User: How does this nanobody sit on its target, a DUF2004 domain-containing protein from unclassified Bacteroidota?

Target: MEIKVKNGIDNLLFGASRELVEKTLGKFDKEYFDDDGNILYQYNKLKLTLTFYKDEGFKLAYIQCSSNEITLFGEKIIGKDLEGVFKLLEEKEISDFEYEDYDSFETYTNEDNWLVLNIEYGEVNEIEIGVIINDDDEYEWKV

Starting nanobody: EVQLVESGGGVVQPGGSLRLSCVASRIRRSLLYAAWYRQTPGNQRDWLATIRLGGRKYYADSVKGRFTVSRDNAKNTVYLQMNSLRPEDTALYYCRDKRRGYWGQGTLVTVSS

This is the structural model for those sequences.
């Protein structure tokens, strides 16, 4: 299962309908709404959370994954030390991360690719990617 | 450029509540990744709460359970609901557009009897 920066996960692209996601991944384990009215699907075995934006007709817009089987640029990154992950990302010309410290964990965010690394104890424990918002503040849907 | 305007500050009694708003002008969706900070004189800005693009929310320990960040994407607005206010919450409160790094001008909150 491969995170595709700017695009989605495997063959599920940003902009996919909830129906297409369920056809592709099967029934979610949990569905809930956030405070913005977006729908979130949880897939427990995949350790995957998918967010569908209400204001965009519930298109797939955000992906969070903590599975140690997930790959980024062909490499497993969950549980790896941060320095090793940054070397990989630099080789793919992904740099310039904004650091944030939330006391119990840390994040590094690359805005150009909307890629977030969640860090605990010096290791990557979760990855987030989102649909790109261009210079006109429009979503760059892939479907 | 994004221009951020905070509002909703004022004077309130201890134990009271206030709702702060942060409106981004000129462009839509610029507050999909936003944070709230506060500053007292002579100190650095303290991070309070973040709402991320996916809707995930994070809070500083000092405000957990009392403060709630939320947003209304249709209005390009981020809110900070502040409950159970204490005198030590007296500060200038700022929102920040985390996508572009811009700050608002701040809104003053005073908690005093």

Reply: It covers an acidic surface of strands and loops. Numbering sequentially along each chain, the binder's CDR1 reaches target E56 and D137 through Y139, CDR2 lies against target Y53, Y62, Y102 and F105, and CDR3 meets target W114 and nearby carboxylates. All structures and binding outcomes here are computed, not measured. This design is the initial reference.

User: Is the R29->W + K98->S variant a weaker or stronger partner?

Reply: Far weaker, the predictions suggest. Binder R29 pairs with target E56, hydrogen-bonds to the D137 backbone and rests on Y139, while binder K98 pairs with target E98 and E100. Removing both charges leaves no reliable pose, and either mutation could be responsible.

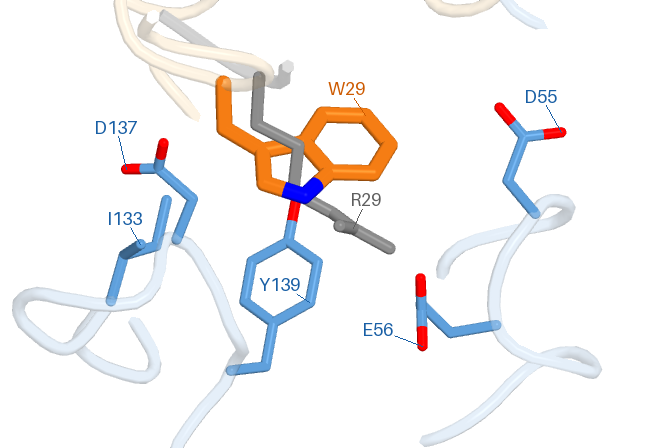
R29->W near target E56, D137 and Y139, with the old side chain gray, the new one orange and target residues blue. Here and below, any dashes link polar atoms that lie close in one sampled model; a bond that most other predictions lack is treated as absent in the text.

User: Is R29->F + Y58->R an upgrade?

Reply: No, a large predicted downgrade. Phenylalanine cannot keep the salt bridge to target E56, and arginine replaces a ring lying against target Y102 and F105. The variant's placement is uncertain, so its new contacts are unknown.

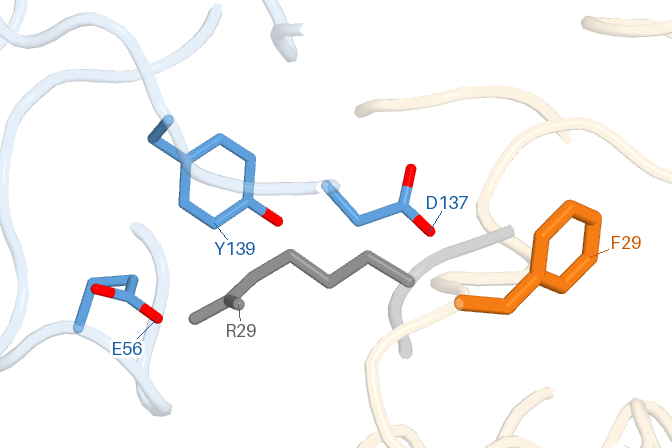
R29->F near target E56, D137 and Y139, overlaid on the reference pose.

User: Say we engineer in R29->D + R52->L. Gain, loss or no real change?

Reply: A large predicted loss, without a dependable pose. Aspartate could repel target E56, while leucine gives up binder R52's hydrogen bonds to target Y102 and T109 and its salt bridge to E128. Their effects cannot be separated here.

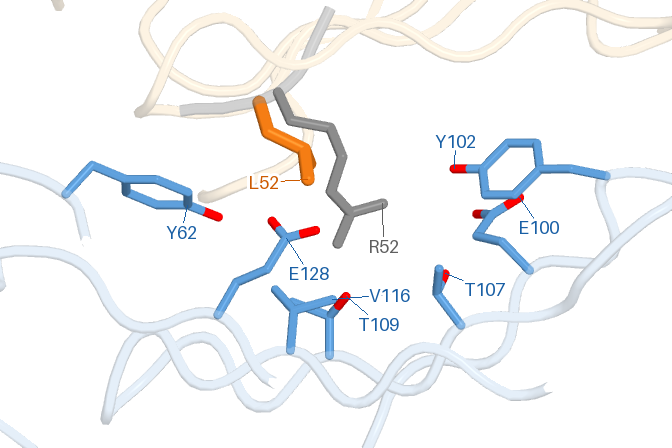
R52->L near target Y102, T107, T109 and E128.

User: How would binding shift with I27->P?

Reply: It is not expected to shift. Binder I27 only grazes target D137, and proline makes no lasting contact. Binder T50 and R96 lose their contacts with target Y102 and E98, respectively, at no apparent cost.

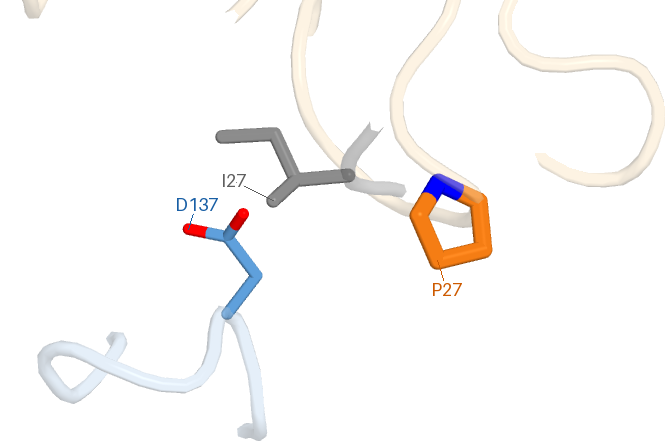
I27->P near target D137.

User: Assume R52->S is introduced. Is binding predicted to drop?

Reply: No, it is predicted to stay level. Serine keeps none of the arginine's contacts with target Y102, T107, T109 and E128, so even this well-connected residue seems dispensable. That casts suspicion on R29->D in the earlier pair, though leucine may behave differently from serine.

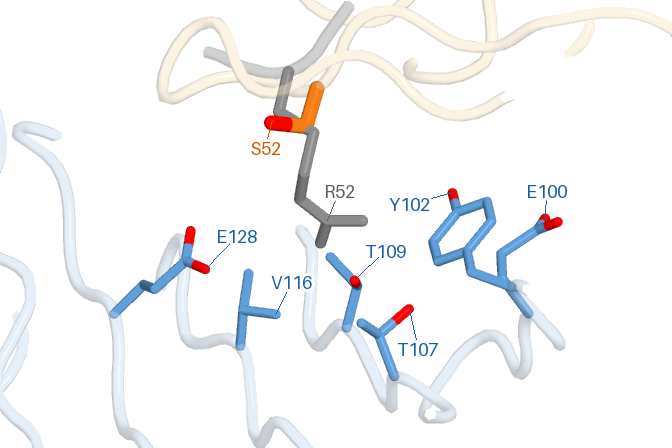
R52->S near target Y102, T107, T109 and E128.

User: Is Y33->G a weaker or stronger partner?

Reply: Much weaker in the models, with no trustworthy pose. Binder Y33 hydrogen-bonds to target E100 and leans on W114. Glycine removes the whole side chain and may also loosen CDR1.

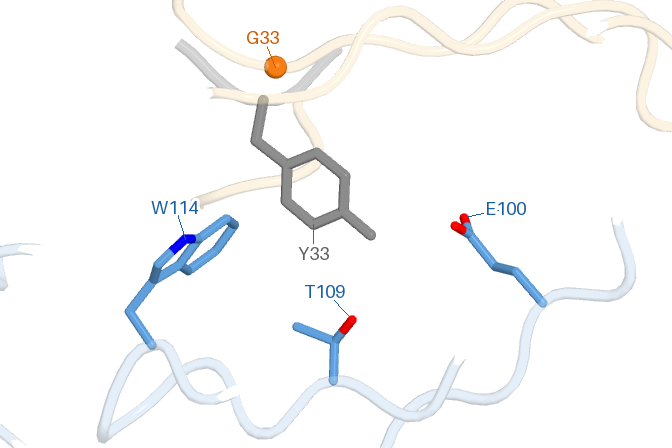
Y33->G near target E100, T109 and W114.

User: Is Y33->F an upgrade?

Reply: No, more of a predicted sidegrade. Phenylalanine lacks the hydroxyl and only brushes target E100 and T109, so the tyrosine's particular contacts appear optional.

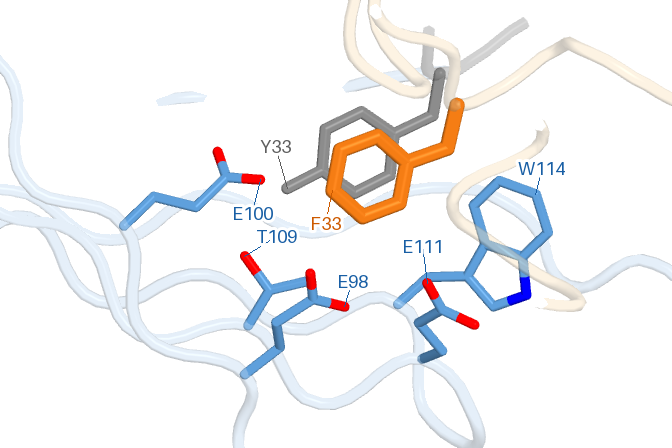
Y33->F near target E100, T109 and W114.

User: Say we introduce Y33->V + R99->L. Gain, loss or no real change?

Reply: A heavy predicted loss, with no convincing pose. Binder R99 lies against target I133 and W114 and forms salt bridges with E111 and D137, which leucine cannot replace. Valine also removes the ring at binder position 33, so the cause stays ambiguous.

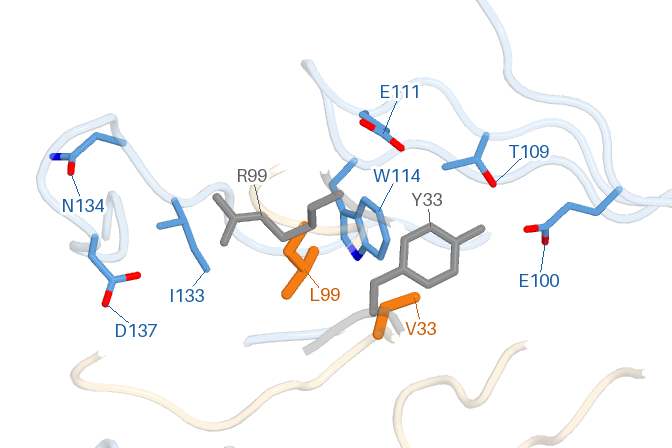
Y33->V + R99->L near target E100, E111, W114, I133 and D137.

User: How would binding shift with L32->T?

Reply: It would probably not shift, by the predictions. Neither side chain touches the target consistently, and binder T50's lost contact with target Y102 seems to matter little.

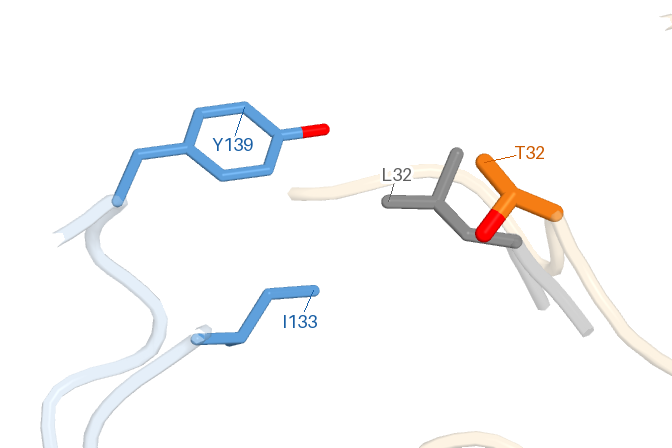
L32->T near target I133 and Y139.

User: With Y58->F, is binding predicted to drop?

Reply: No, it is predicted to hold steady. Both rings nestle against target Y102 and F105, suggesting that the hydroxyl adds little.

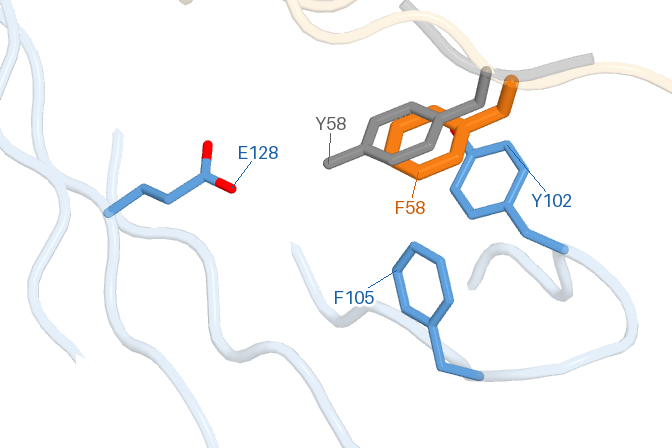
Y58->F near target Y102 and F105.

User: Is Y58->K a weaker or stronger partner?

Reply: Weaker, as modelled, and its pose is uncertain. A flexible, charged lysine is probably a poor substitute for a ring beside target Y102 and F105, however acidic the wider surface.

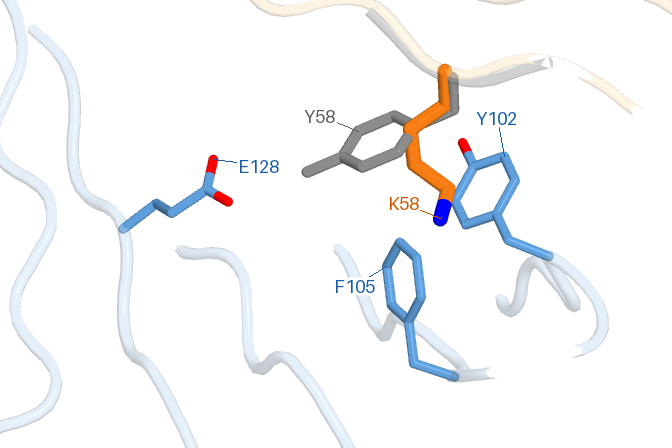
Y58->K near target Y102 and F105, overlaid on the reference pose.

User: Is R100->Y an upgrade?

Reply: No, a computed sidegrade. The binder trades a salt bridge with target D137 for a hydrogen bond to it, and binder R96 releases target E98. Charge seems optional at binder position 100.

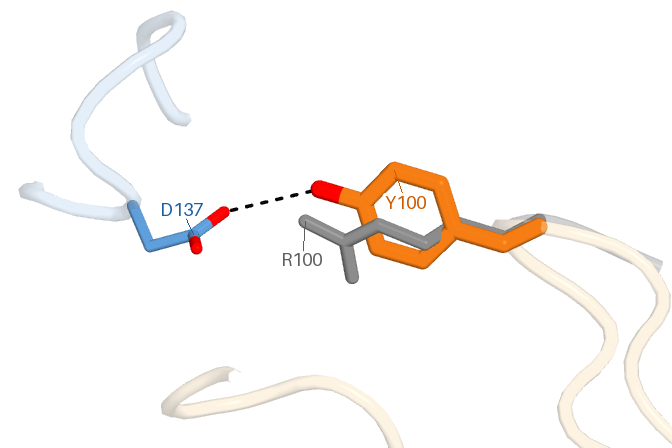
R100->Y near target D137.

User: Say we engineer in G55->S. Gain, loss or no real change?

Reply: A predicted gain, making this variant the reference. Glycine has no lasting contact, whereas serine sits against target D35 and hydrogen-bonds to D36, as suits a small hydroxyl beside an acidic loop.

The pose also shifts. Binder L32 reaches target Y53, and binder W47 and T50 reach target E100. Binder T50, L53 and R56 release target Y102, W114 and E126, respectively. The benefit may therefore go beyond one hydrogen bond.

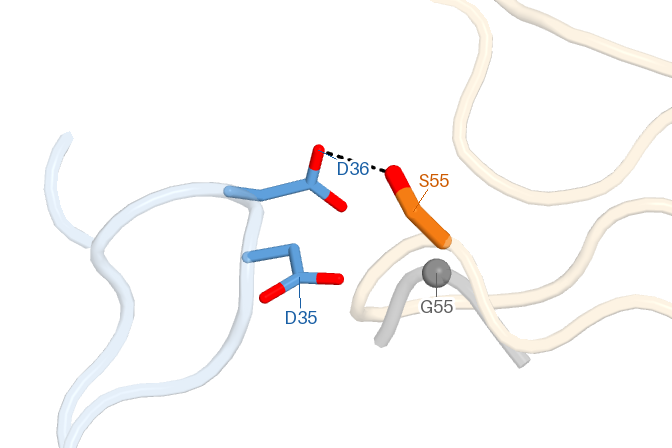
G55->S near target D35 and D36, with the previous binder overlaid on the new pose.

User: How would binding shift with R28->K?

Reply: It is predicted to strengthen, so the reference now carries G55->S + R28->K. Lysine preserves the hydrogen bonds to target D136 and D137 and the salt bridge to E138, and additionally tucks against D137. Its slimmer tip may fit this loop better.

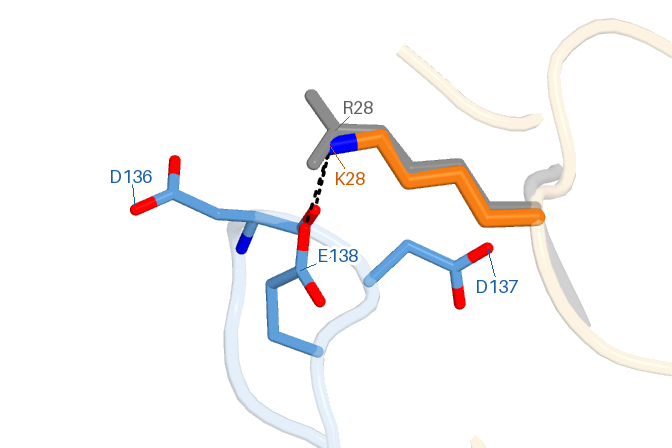
R28->K near target D136, D137 and E138.

User: Assume L53->Y is introduced. Is binding predicted to drop?

Reply: Yes, it is predicted to drop sharply. Leucine fits against target T51, Y53 and Y62, while tyrosine keeps only Y62. Binder G54 loses its hydrogen bond to target D36, and binder W47 and T50 leave target E100. New salt bridges to target E98 and E128 do not compensate. The ring is probably too bulky here.

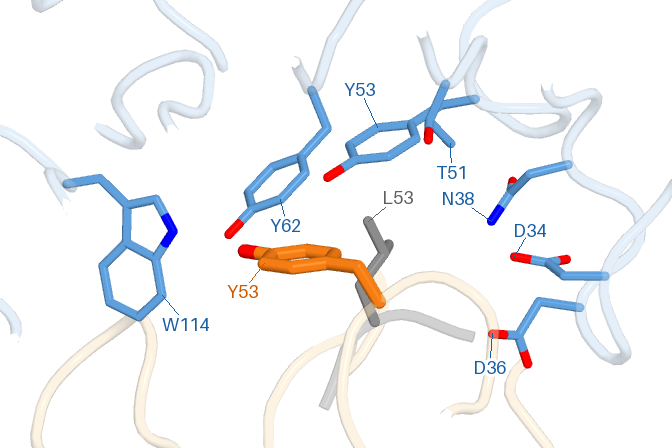
L53->Y near target D36, T51, Y53 and Y62.

User: Is R29->W alone a weaker or stronger partner?

Reply: Far weaker, according to the predictions. Tryptophan keeps none of the arginine's contacts with target E56, D137 and Y139, and neighboring binder K28 loses its hold on target D136 and D137. Binder T50 regains target Y102, to little avail. The arginine appears to anchor CDR1, which could help explain the earlier paired losses.

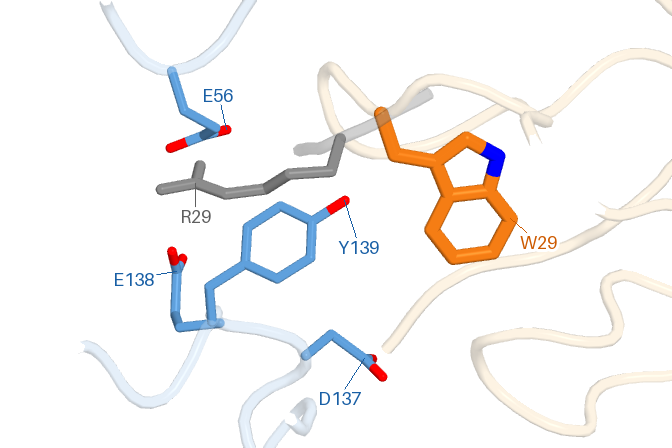
R29->W near target E56, D137, E138 and Y139.

User: Is Y33->D + T50->I an upgrade?

Reply: Yes, a large predicted upgrade, and it becomes the reference. Aspartate still touches target W114, while isoleucine trades threonine's hydrogen bond to target E100 for nonpolar contact with Y102. Binder L32 gains target Y139 and binder R52 hydrogen-bonds to target Y62, while binder N73 releases target D36.

Isoleucine plausibly suits the aromatic patch, but neither mutation is tested alone. The contacts do not explain why aspartate is accommodated on so acidic a surface.

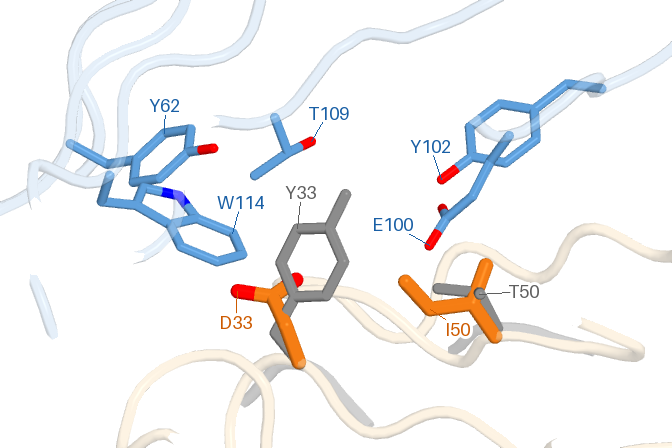
Y33->D + T50->I near target Y62, E100, Y102 and W114.

User: Which design is best overall?

Reply: The one carrying R28->K + Y33->D + T50->I + G55->S. Its interface is confidently modelled, and it is predicted to bind far better than the starting design.

Final nanobody: EVQLVESGGGVVQPGGSLRLSCVASRIKRSLLDAAWYRQTPGNQRDWLAIIRLGSRKYYADSVKGRFTVSRDNAKNTVYLQMNSLRPEDTALYYCRDKRRGYWGQGTLVTVSS

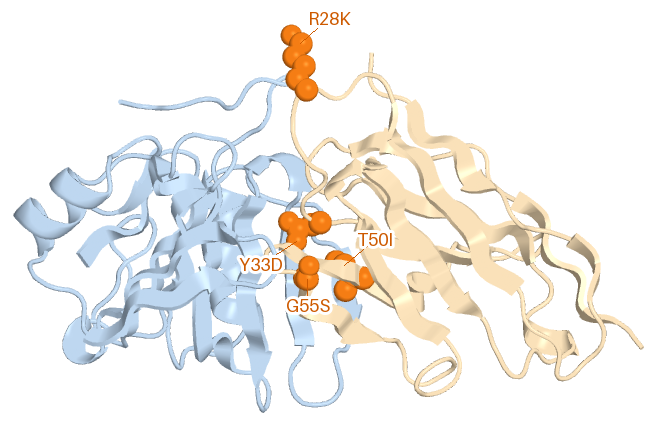
The whole final complex, with the target pale blue, the binder pale orange and side chains that differ from the start as orange spheres.

User: What does this target want from a binder?

Reply: The predictions favor positive side chains at particular acidic sites and close packing on the aromatic ones. In CDR1, that means arginine at 29, facing target E56 and Y139, and lysine at 28, against target D136 and D137. In CDR2, they favor leucine at 53 against target Y53 and Y62, serine at 55 beside target D36, and an aromatic ring at 58 against target Y102 and F105.

Isoleucine at binder position 50 and aspartate at 33 are favored as a pair. Binder K98 and R99, near target W114, are sensible to keep, though they are only ever changed alongside other mutations. Binder positions 27, 32, 52 and 100 each tolerate a substitution in the starting pose.

The predictions argue against replacing binder R29, putting tyrosine at 53, using glycine at 33, or trading the ring at 58 for a positive charge.